Nanobody design against a bacterial DUF1905 domain-containing protein

Target sequence: MLELNFEAELVEWRGPAPFFFAPIPSDCTGDIRAAAKLASYGWGVIPVTATIDGVAFTTSLFPKDGNYLLPLKVAVRKRHGITVGDRLSIGMSIVPLAV

Starting nanobody, numbered sequentially like the target: EVQLVESGGGVVQPGGSLRLSCAASGFSIFISIMSWVRQAPGKGPEWVSSIIVSIDEIMYADSVKGRFTISRDNSKNTLYLQMNSLRPEDTALYYCAKDGFGRRGTFRSSQGTLVTVSS

This is the structural model for those sequences.
Amino acid sequence: MLELNFEAELVEWRGPAPFFFAPIPSDCTGDIRAAAKLASYGWGVIPVTATIDGVAFTTSLFPKDGNYLLPLKVAVRKRHGITVGDRLSIGMSIVPLAV
Amino acid sequence: EVQLVESGGGVVQPGGSLRLSCAASGFSIFISIMSWVRQAPGKGPEWVSSIIVSIDEIMYADSVKGRFTISRDNSKNTLYLQMNSLRPEDTALYYCAKDGFGRRGTFRSSQGTLVTVSS
Repeated sequence: MLELNFEAELVEWRGPAPFFFAPIPSDCTGDIRAAAKLASYGWGVIPVTATIDGVAFTTSLFPKDGNYLLPLKVAVRKRHGITVGDRLSIGMSIVPLAV
Repeated sequence: EVQLVESGGGVVQPGGSLRLSCAASGFSIFISIMSWVRQAPGKGPEWVSSIIVSIDEIMYADSVKGRFTISRDNSKNTLYLQMNSLRPEDTALYYCAKDGFGRRGTFRSSQGTLVTVSS
């Protein structure tokens, strides 16, 4: 199991749809890759549990330019009143799949 | 090399249905944001729908909400667009696109597939 805590500024996908991500600091990328070898389904999908303001939600990491982004679904953004440019304190865990 | 091949277009009456396919190769759609875009004769490109495939987060243009459904088949690395209740204004060349997030991307396939809705 990998557990991380980090801060990130919310960014918007620059395509036509309103998708939003929290960039995970590049310092964490090595640890995430190591954990992903045990948690991935082989297509680069890394399921995680994340926590904002003590409330947990599940998602999967989005790989981008050698690092990772944490997607923030609409329900999560509405619950926490989150908008682009907000700085977030995020807890995250990656649990290995059963062997 | 990234390739996207669209199919499933054709001529259909108003109120009819079609299912478009976009077969991807050279990358995994599972770790991509995939989109459908259309271009009517004499008009610029219009966004239709996007999906963050890994988490099934989907958005639609207001003009197609409730009528079109984006989906995918993981085993075939293929994106779909189910189009129901088709209208003449849906007539267009439809293409799928791979995300260009944070770099010059592959917004456009090589051909697209033509949908004509006429009575």

All structures and binding effects here are computed, not measured, and may be mistaken.

1. The binder swap D99Q underperforms the starting design in silico, so the start remains the reference. D99 rests against target W13, but the glutamine variant cannot be placed reliably, leaving no contacts to explain the drop.

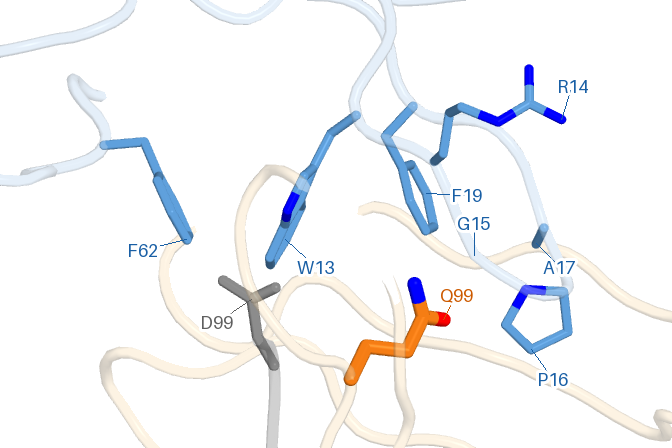
D99Q near target W13, R14 and F62, with the old side chain gray, the new one orange and target residues blue. Here and below, any dashes link polar atoms that lie close in one sampled model; the text goes by what most predictions agree on, which may be fewer bonds.

2. With S28F and I52L, predicted affinity is higher, and this variant becomes the reference. F28 meets target W43 as serine did, now with an aromatic ring, and binder N74 joins it there. L52 keeps target F19 and F21 and also reaches F62. Better packing on these aromatics plausibly outweighs a lost hydrogen bond from the binder's F101 backbone to target K64, though neither swap can be credited alone.

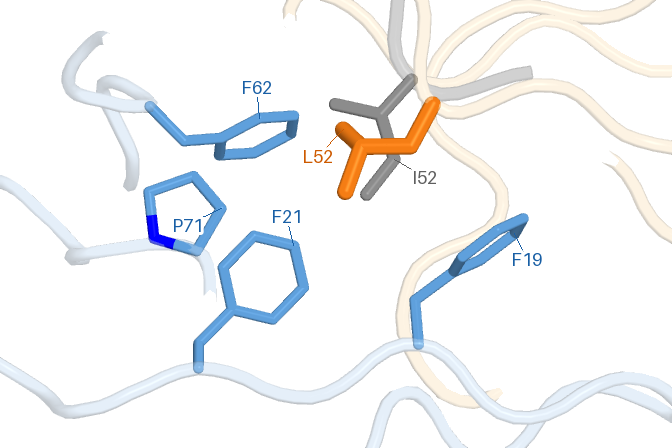
I52L beside target F19, F21, F62 and P71.

3. L52I with S54T is inferior by the score and is dropped. In the reference, L52 lies against target F19, F21 and F62, while S54 only grazes target S60. Both replacements branch close to the backbone, which might hinder that fit, but the modelled complex is too uncertain to tell.

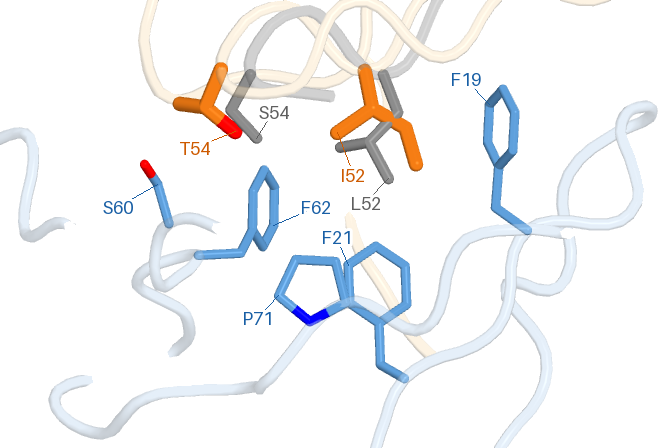
L52I and S54T with target F19, F21, S60 and F62.

4. D99I lowers predicted affinity, so aspartate stays. In this reference D99 just brushes target F62, whereas isoleucine settles against target W13. Meanwhile, binder F30 and N74 lose target W43, suggesting that the new hydrophobic contact comes at the cost of packing elsewhere.

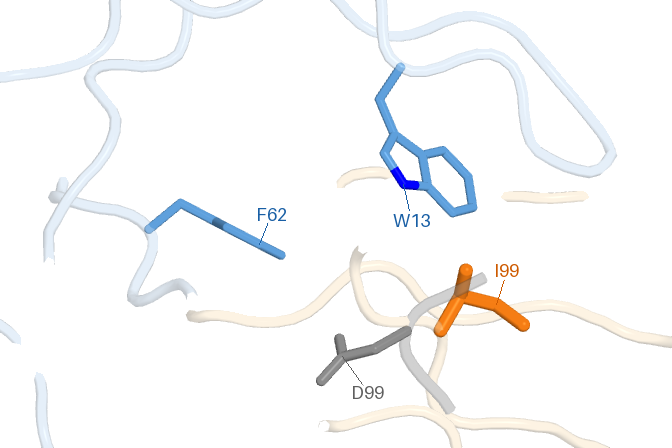
D99I with target W13 and F62.

5. I51T with G102P is about level by the score, and the reference is unchanged. Binder position 51 hardly reaches target F19 with either side chain, and proline gives up glycine's faint contact with target W13, R14 and G15. Binder F28 and I31 gain target V45, perhaps offsetting packing lost at target W43, G44 and F19.

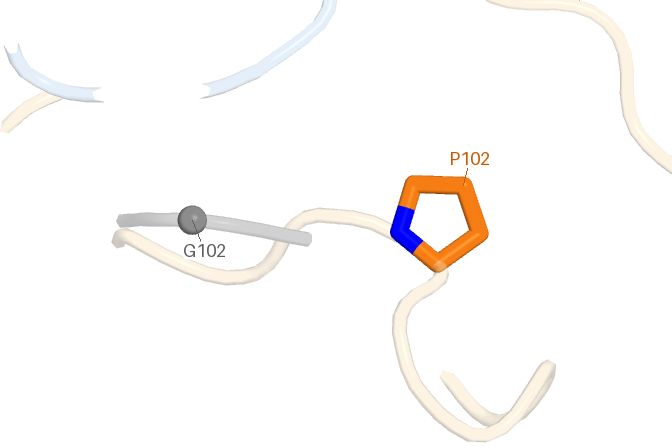
G102P, with the old binder superimposed on the new pose.

6. F101G outperforms the reference in silico and replaces it. The phenylalanine lay against target W13, F21, K64 and L69, while glycine only skims W13 and R14. However, binder D99 now hydrogen-bonds to target W13, and the binder's G100 backbone to target K64. Removing the ring probably lets the loop settle into these bonds, so even a well-packed side chain can be worth removing.

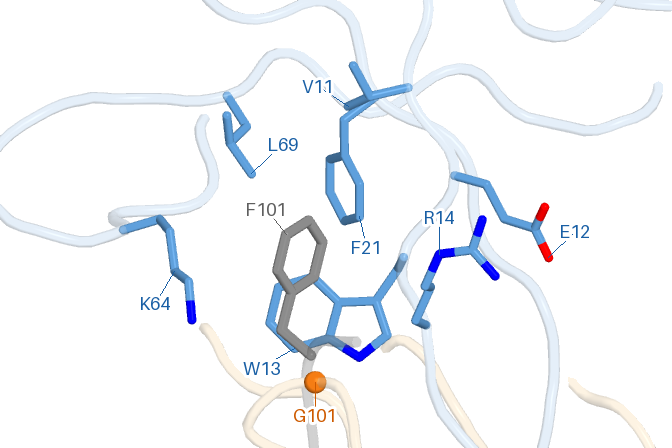
F101G among target W13, R14, F21, K64 and L69.

7. F30M plus L52F gives far lower predicted affinity and is discarded. M30 adds target W43 to the V45 contact, and F52 adds target P71 to leucine's partners, but binder I33 loses target F21. The larger ring at 52 may crowd its neighbor out, although the methionine could also contribute.

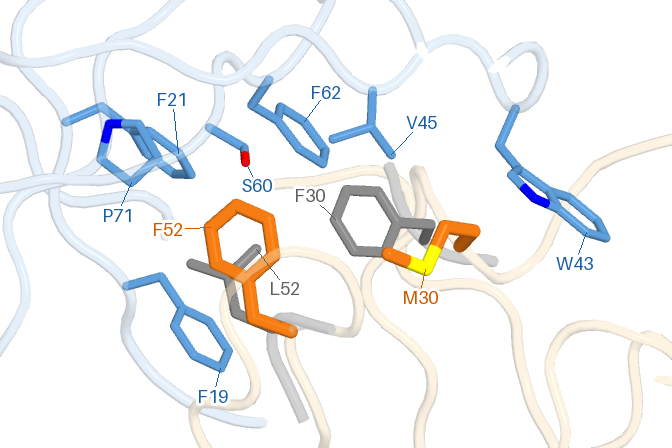
L52F and F30M with target F19, F21, W43, V45, F62 and P71.

8. The variant carrying F28P and G102L is inferior by the score, so neither swap is kept. Proline still touches target W43, but binder N74 no longer does. L102 leans on target W13, replacing glycine's backbone-to-backbone hydrogen bond with target R14. Either loss could account for the result.

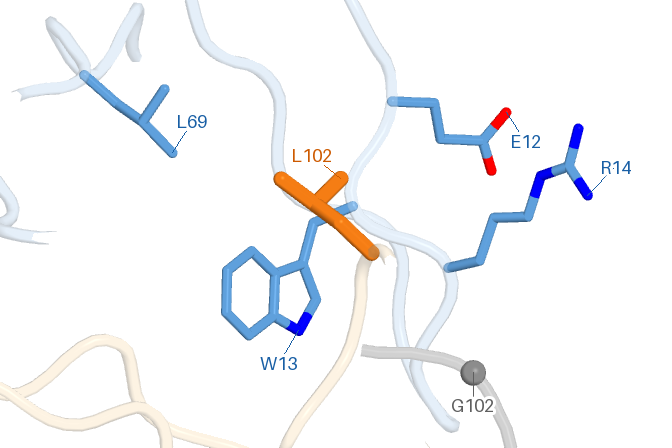
G102L near target E12, W13, R14 and L69, with the old binder superimposed on the new pose.

9. G100Q and G102E together raise predicted affinity, and both enter the reference. Q100 preserves the backbone hydrogen bond to target K64. Where G102 met target R14 through the backbone, glutamate lies along the arginine and forms a salt bridge with it. Binder R104 also pairs with target D65. Complementary charges are a likely explanation, though the swaps are not tested separately.

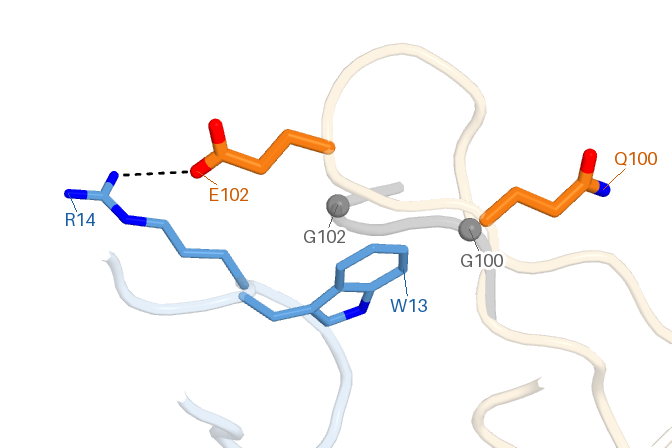
G100Q and G102E with target W13 and R14.

10. F30I with S50N underperforms by a wide margin in silico and is set aside. I30 holds target V45 but lacks phenylalanine's contact with W43, which binder N74 also loses. N50 stays on target F19 and adds a hydrogen bond to the target's A17 backbone. That bond may not repay the cost of burying a larger polar group where serine sat.

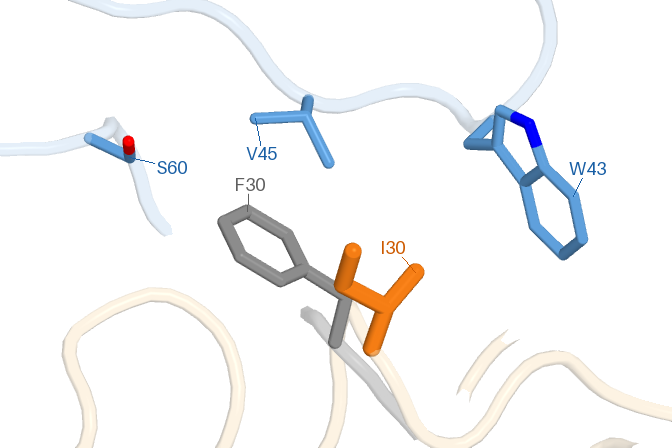
F30I beside target W43, V45 and S60.

11. Combining L52I with S54V is far inferior by the score, and the reference stands. I52 keeps leucine's aromatic partners, and V54 trades a glancing contact with target S60 for packing against V45. Binder E57, however, loses its hydrogen bond to the target's V74 backbone, so the branched side chains may shift this loop unfavorably.

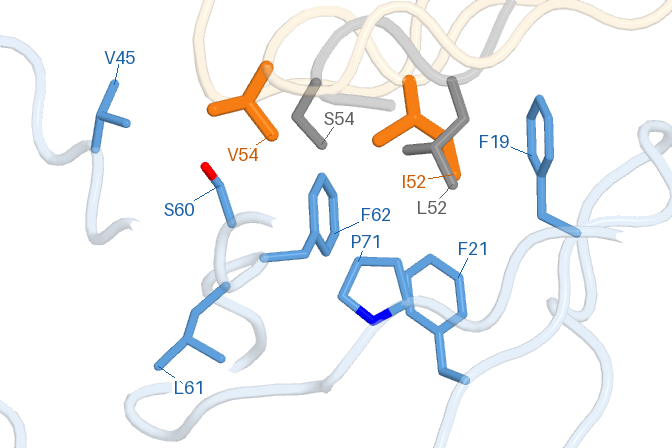
L52I and S54V with target F19, F21, V45, S60 and F62.

12. For F30Q with L52F, predicted affinity is much lower, and neither is retained. Glutamine keeps target W43 and V45, and F52 reaches target P71. Binder I33 again loses target F21, and the salt bridge from binder R104 to target D65 disappears. Seeing I33 lose the same contact as in variant 7 strengthens the suspicion that phenylalanine is too bulky at 52.

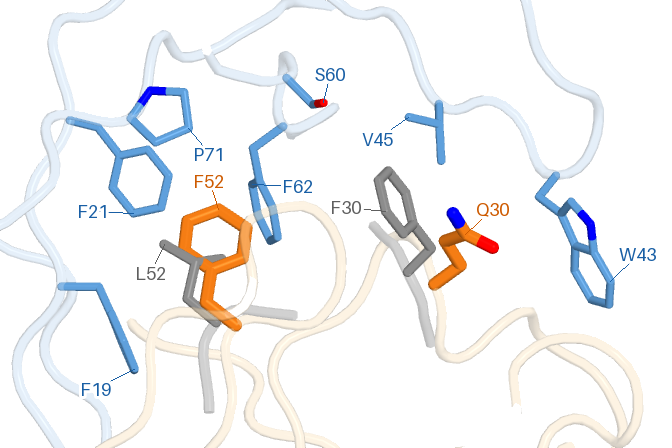
L52F and F30Q with target F19, F21, W43, V45, F62 and P71.

13. F28R with E57Y heavily underperforms in silico and is rejected. In the reference, F28 sits on target W43, while E57 lies against target F19 and K73, hydrogen-bonds to the V74 backbone and forms a salt bridge with R77. Tyrosine cannot supply that negative charge, but without a dependable model of the variant, the cause stays open.

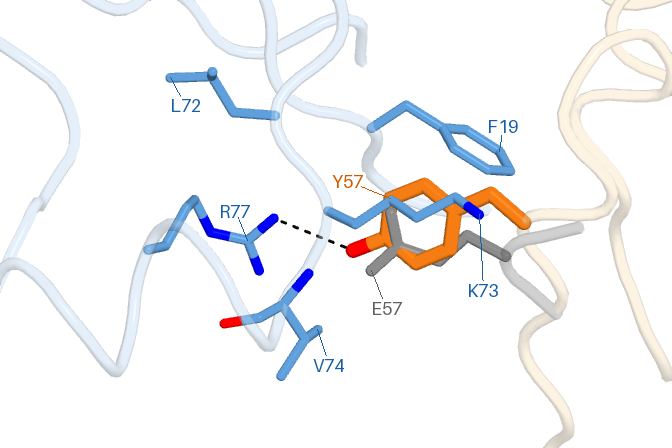
E57Y near target F19, K73, V74 and R77.

14. F30V plus I31L is superior by the score and becomes the reference. The smaller valine still touches target W43 and V45, while L31 keeps target P63 and exchanges G44 for V45. A snugger hydrophobic fit around V45 may be the reason. The gain comes despite losing the salt bridge between binder R104 and target D65, which therefore seems dispensable.

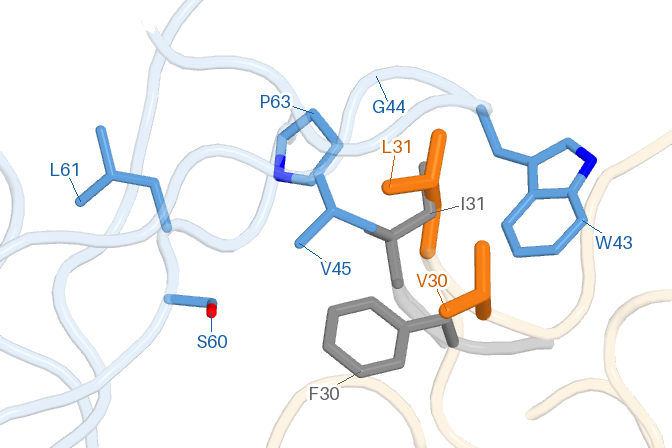
I31L and F30V with target W43, G44, V45 and P63.

15. L31I with G101L sends predicted affinity far lower, leaving the reference in place. I31 retains target P63 but loses V45. L101 presses against target W13, F62 and K64, where glycine made little contact. Binder D99 loses both its hydrogen bond and its packing with target W13, and binder I33 loses target F21. This fits the idea from variant 6 that bulk at 101 obstructs its neighbors.

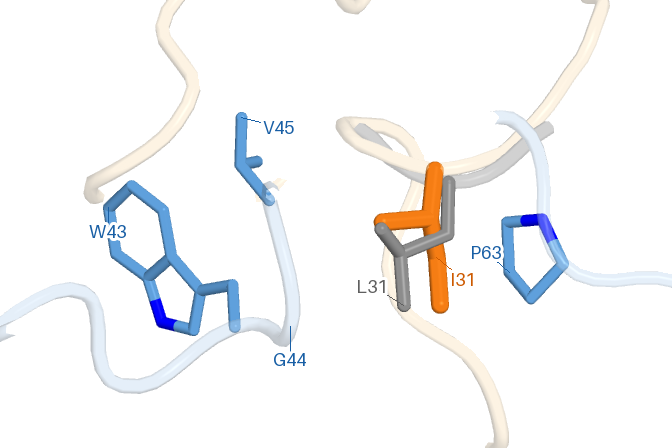
L31I beside target W43, G44, V45 and P63.

16. F28Y with S50N is far inferior by the score and is not adopted. Y28 stays on target W43, and N50 again keeps target F19 while bonding to the A17 backbone. Binder E102 loses its backbone hydrogen bond with target R14. Both N50 variants fare poorly, which casts suspicion on asparagine without isolating it.

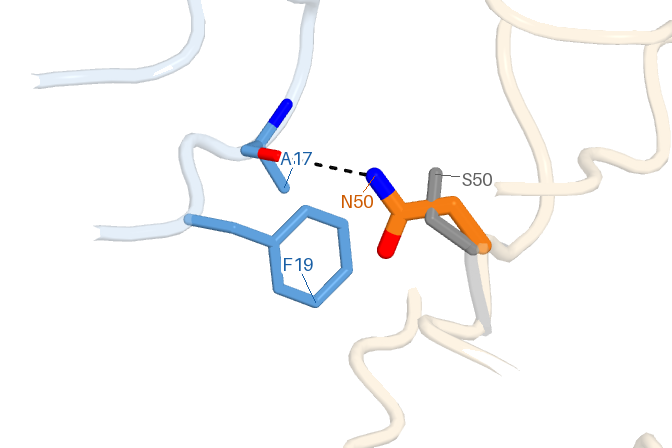
S50N with target A17 and F19.

The best design overall is variant 14, with far higher predicted affinity than the start and a confidently modelled interface. It carries S28F, F30V, I31L, I52L, G100Q, F101G and G102E.

Final sequence: EVQLVESGGGVVQPGGSLRLSCAASGFFIVLSIMSWVRQAPGKGPEWVSSILVSIDEIMYADSVKGRFTISRDNSKNTLYLQMNSLRPEDTALYYCAKDQGERRGTFRSSQGTLVTVSS

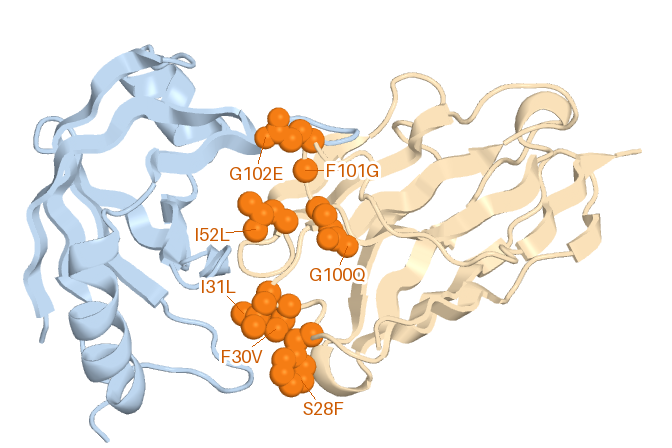
The final complex, with the target pale blue, the binder pale orange and side chains that differ from the start as orange spheres.

The predictions favor a binder that covers the target's aromatic surface with medium-sized aliphatic side chains. Binder I33 and L52 share target F19, F21 and F62, with I33 also reaching W13. Around target W43, V45 and P63, the preferred combination is phenylalanine at binder position 28, valine at 30 and leucine at 31, supported by N74. Binder W47, S50 and M59 cover the target's P16 to F19 stretch, and binder I55 lies against target T59, S60, P71 and K73. Of these binder residues, I33, W47, I55, M59 and N74 are never varied, so their roles rest on modelled contacts alone.

The favored polar contacts come from acidic binder residues: E57 bonding to the target's V74 backbone, D99 to target W13, and E102 to target R14. Glycine at binder position 101 appears to give that last loop room to engage.

On the binder, the predictions argue against bulk at 101 and against glutamine or isoleucine at 99. Less certainly, because the swaps come in pairs, they disfavor phenylalanine or isoleucine at 52, asparagine at 50, threonine or valine at 54, and tyrosine at 57. Judge any new contact by what it costs the rest of the interface.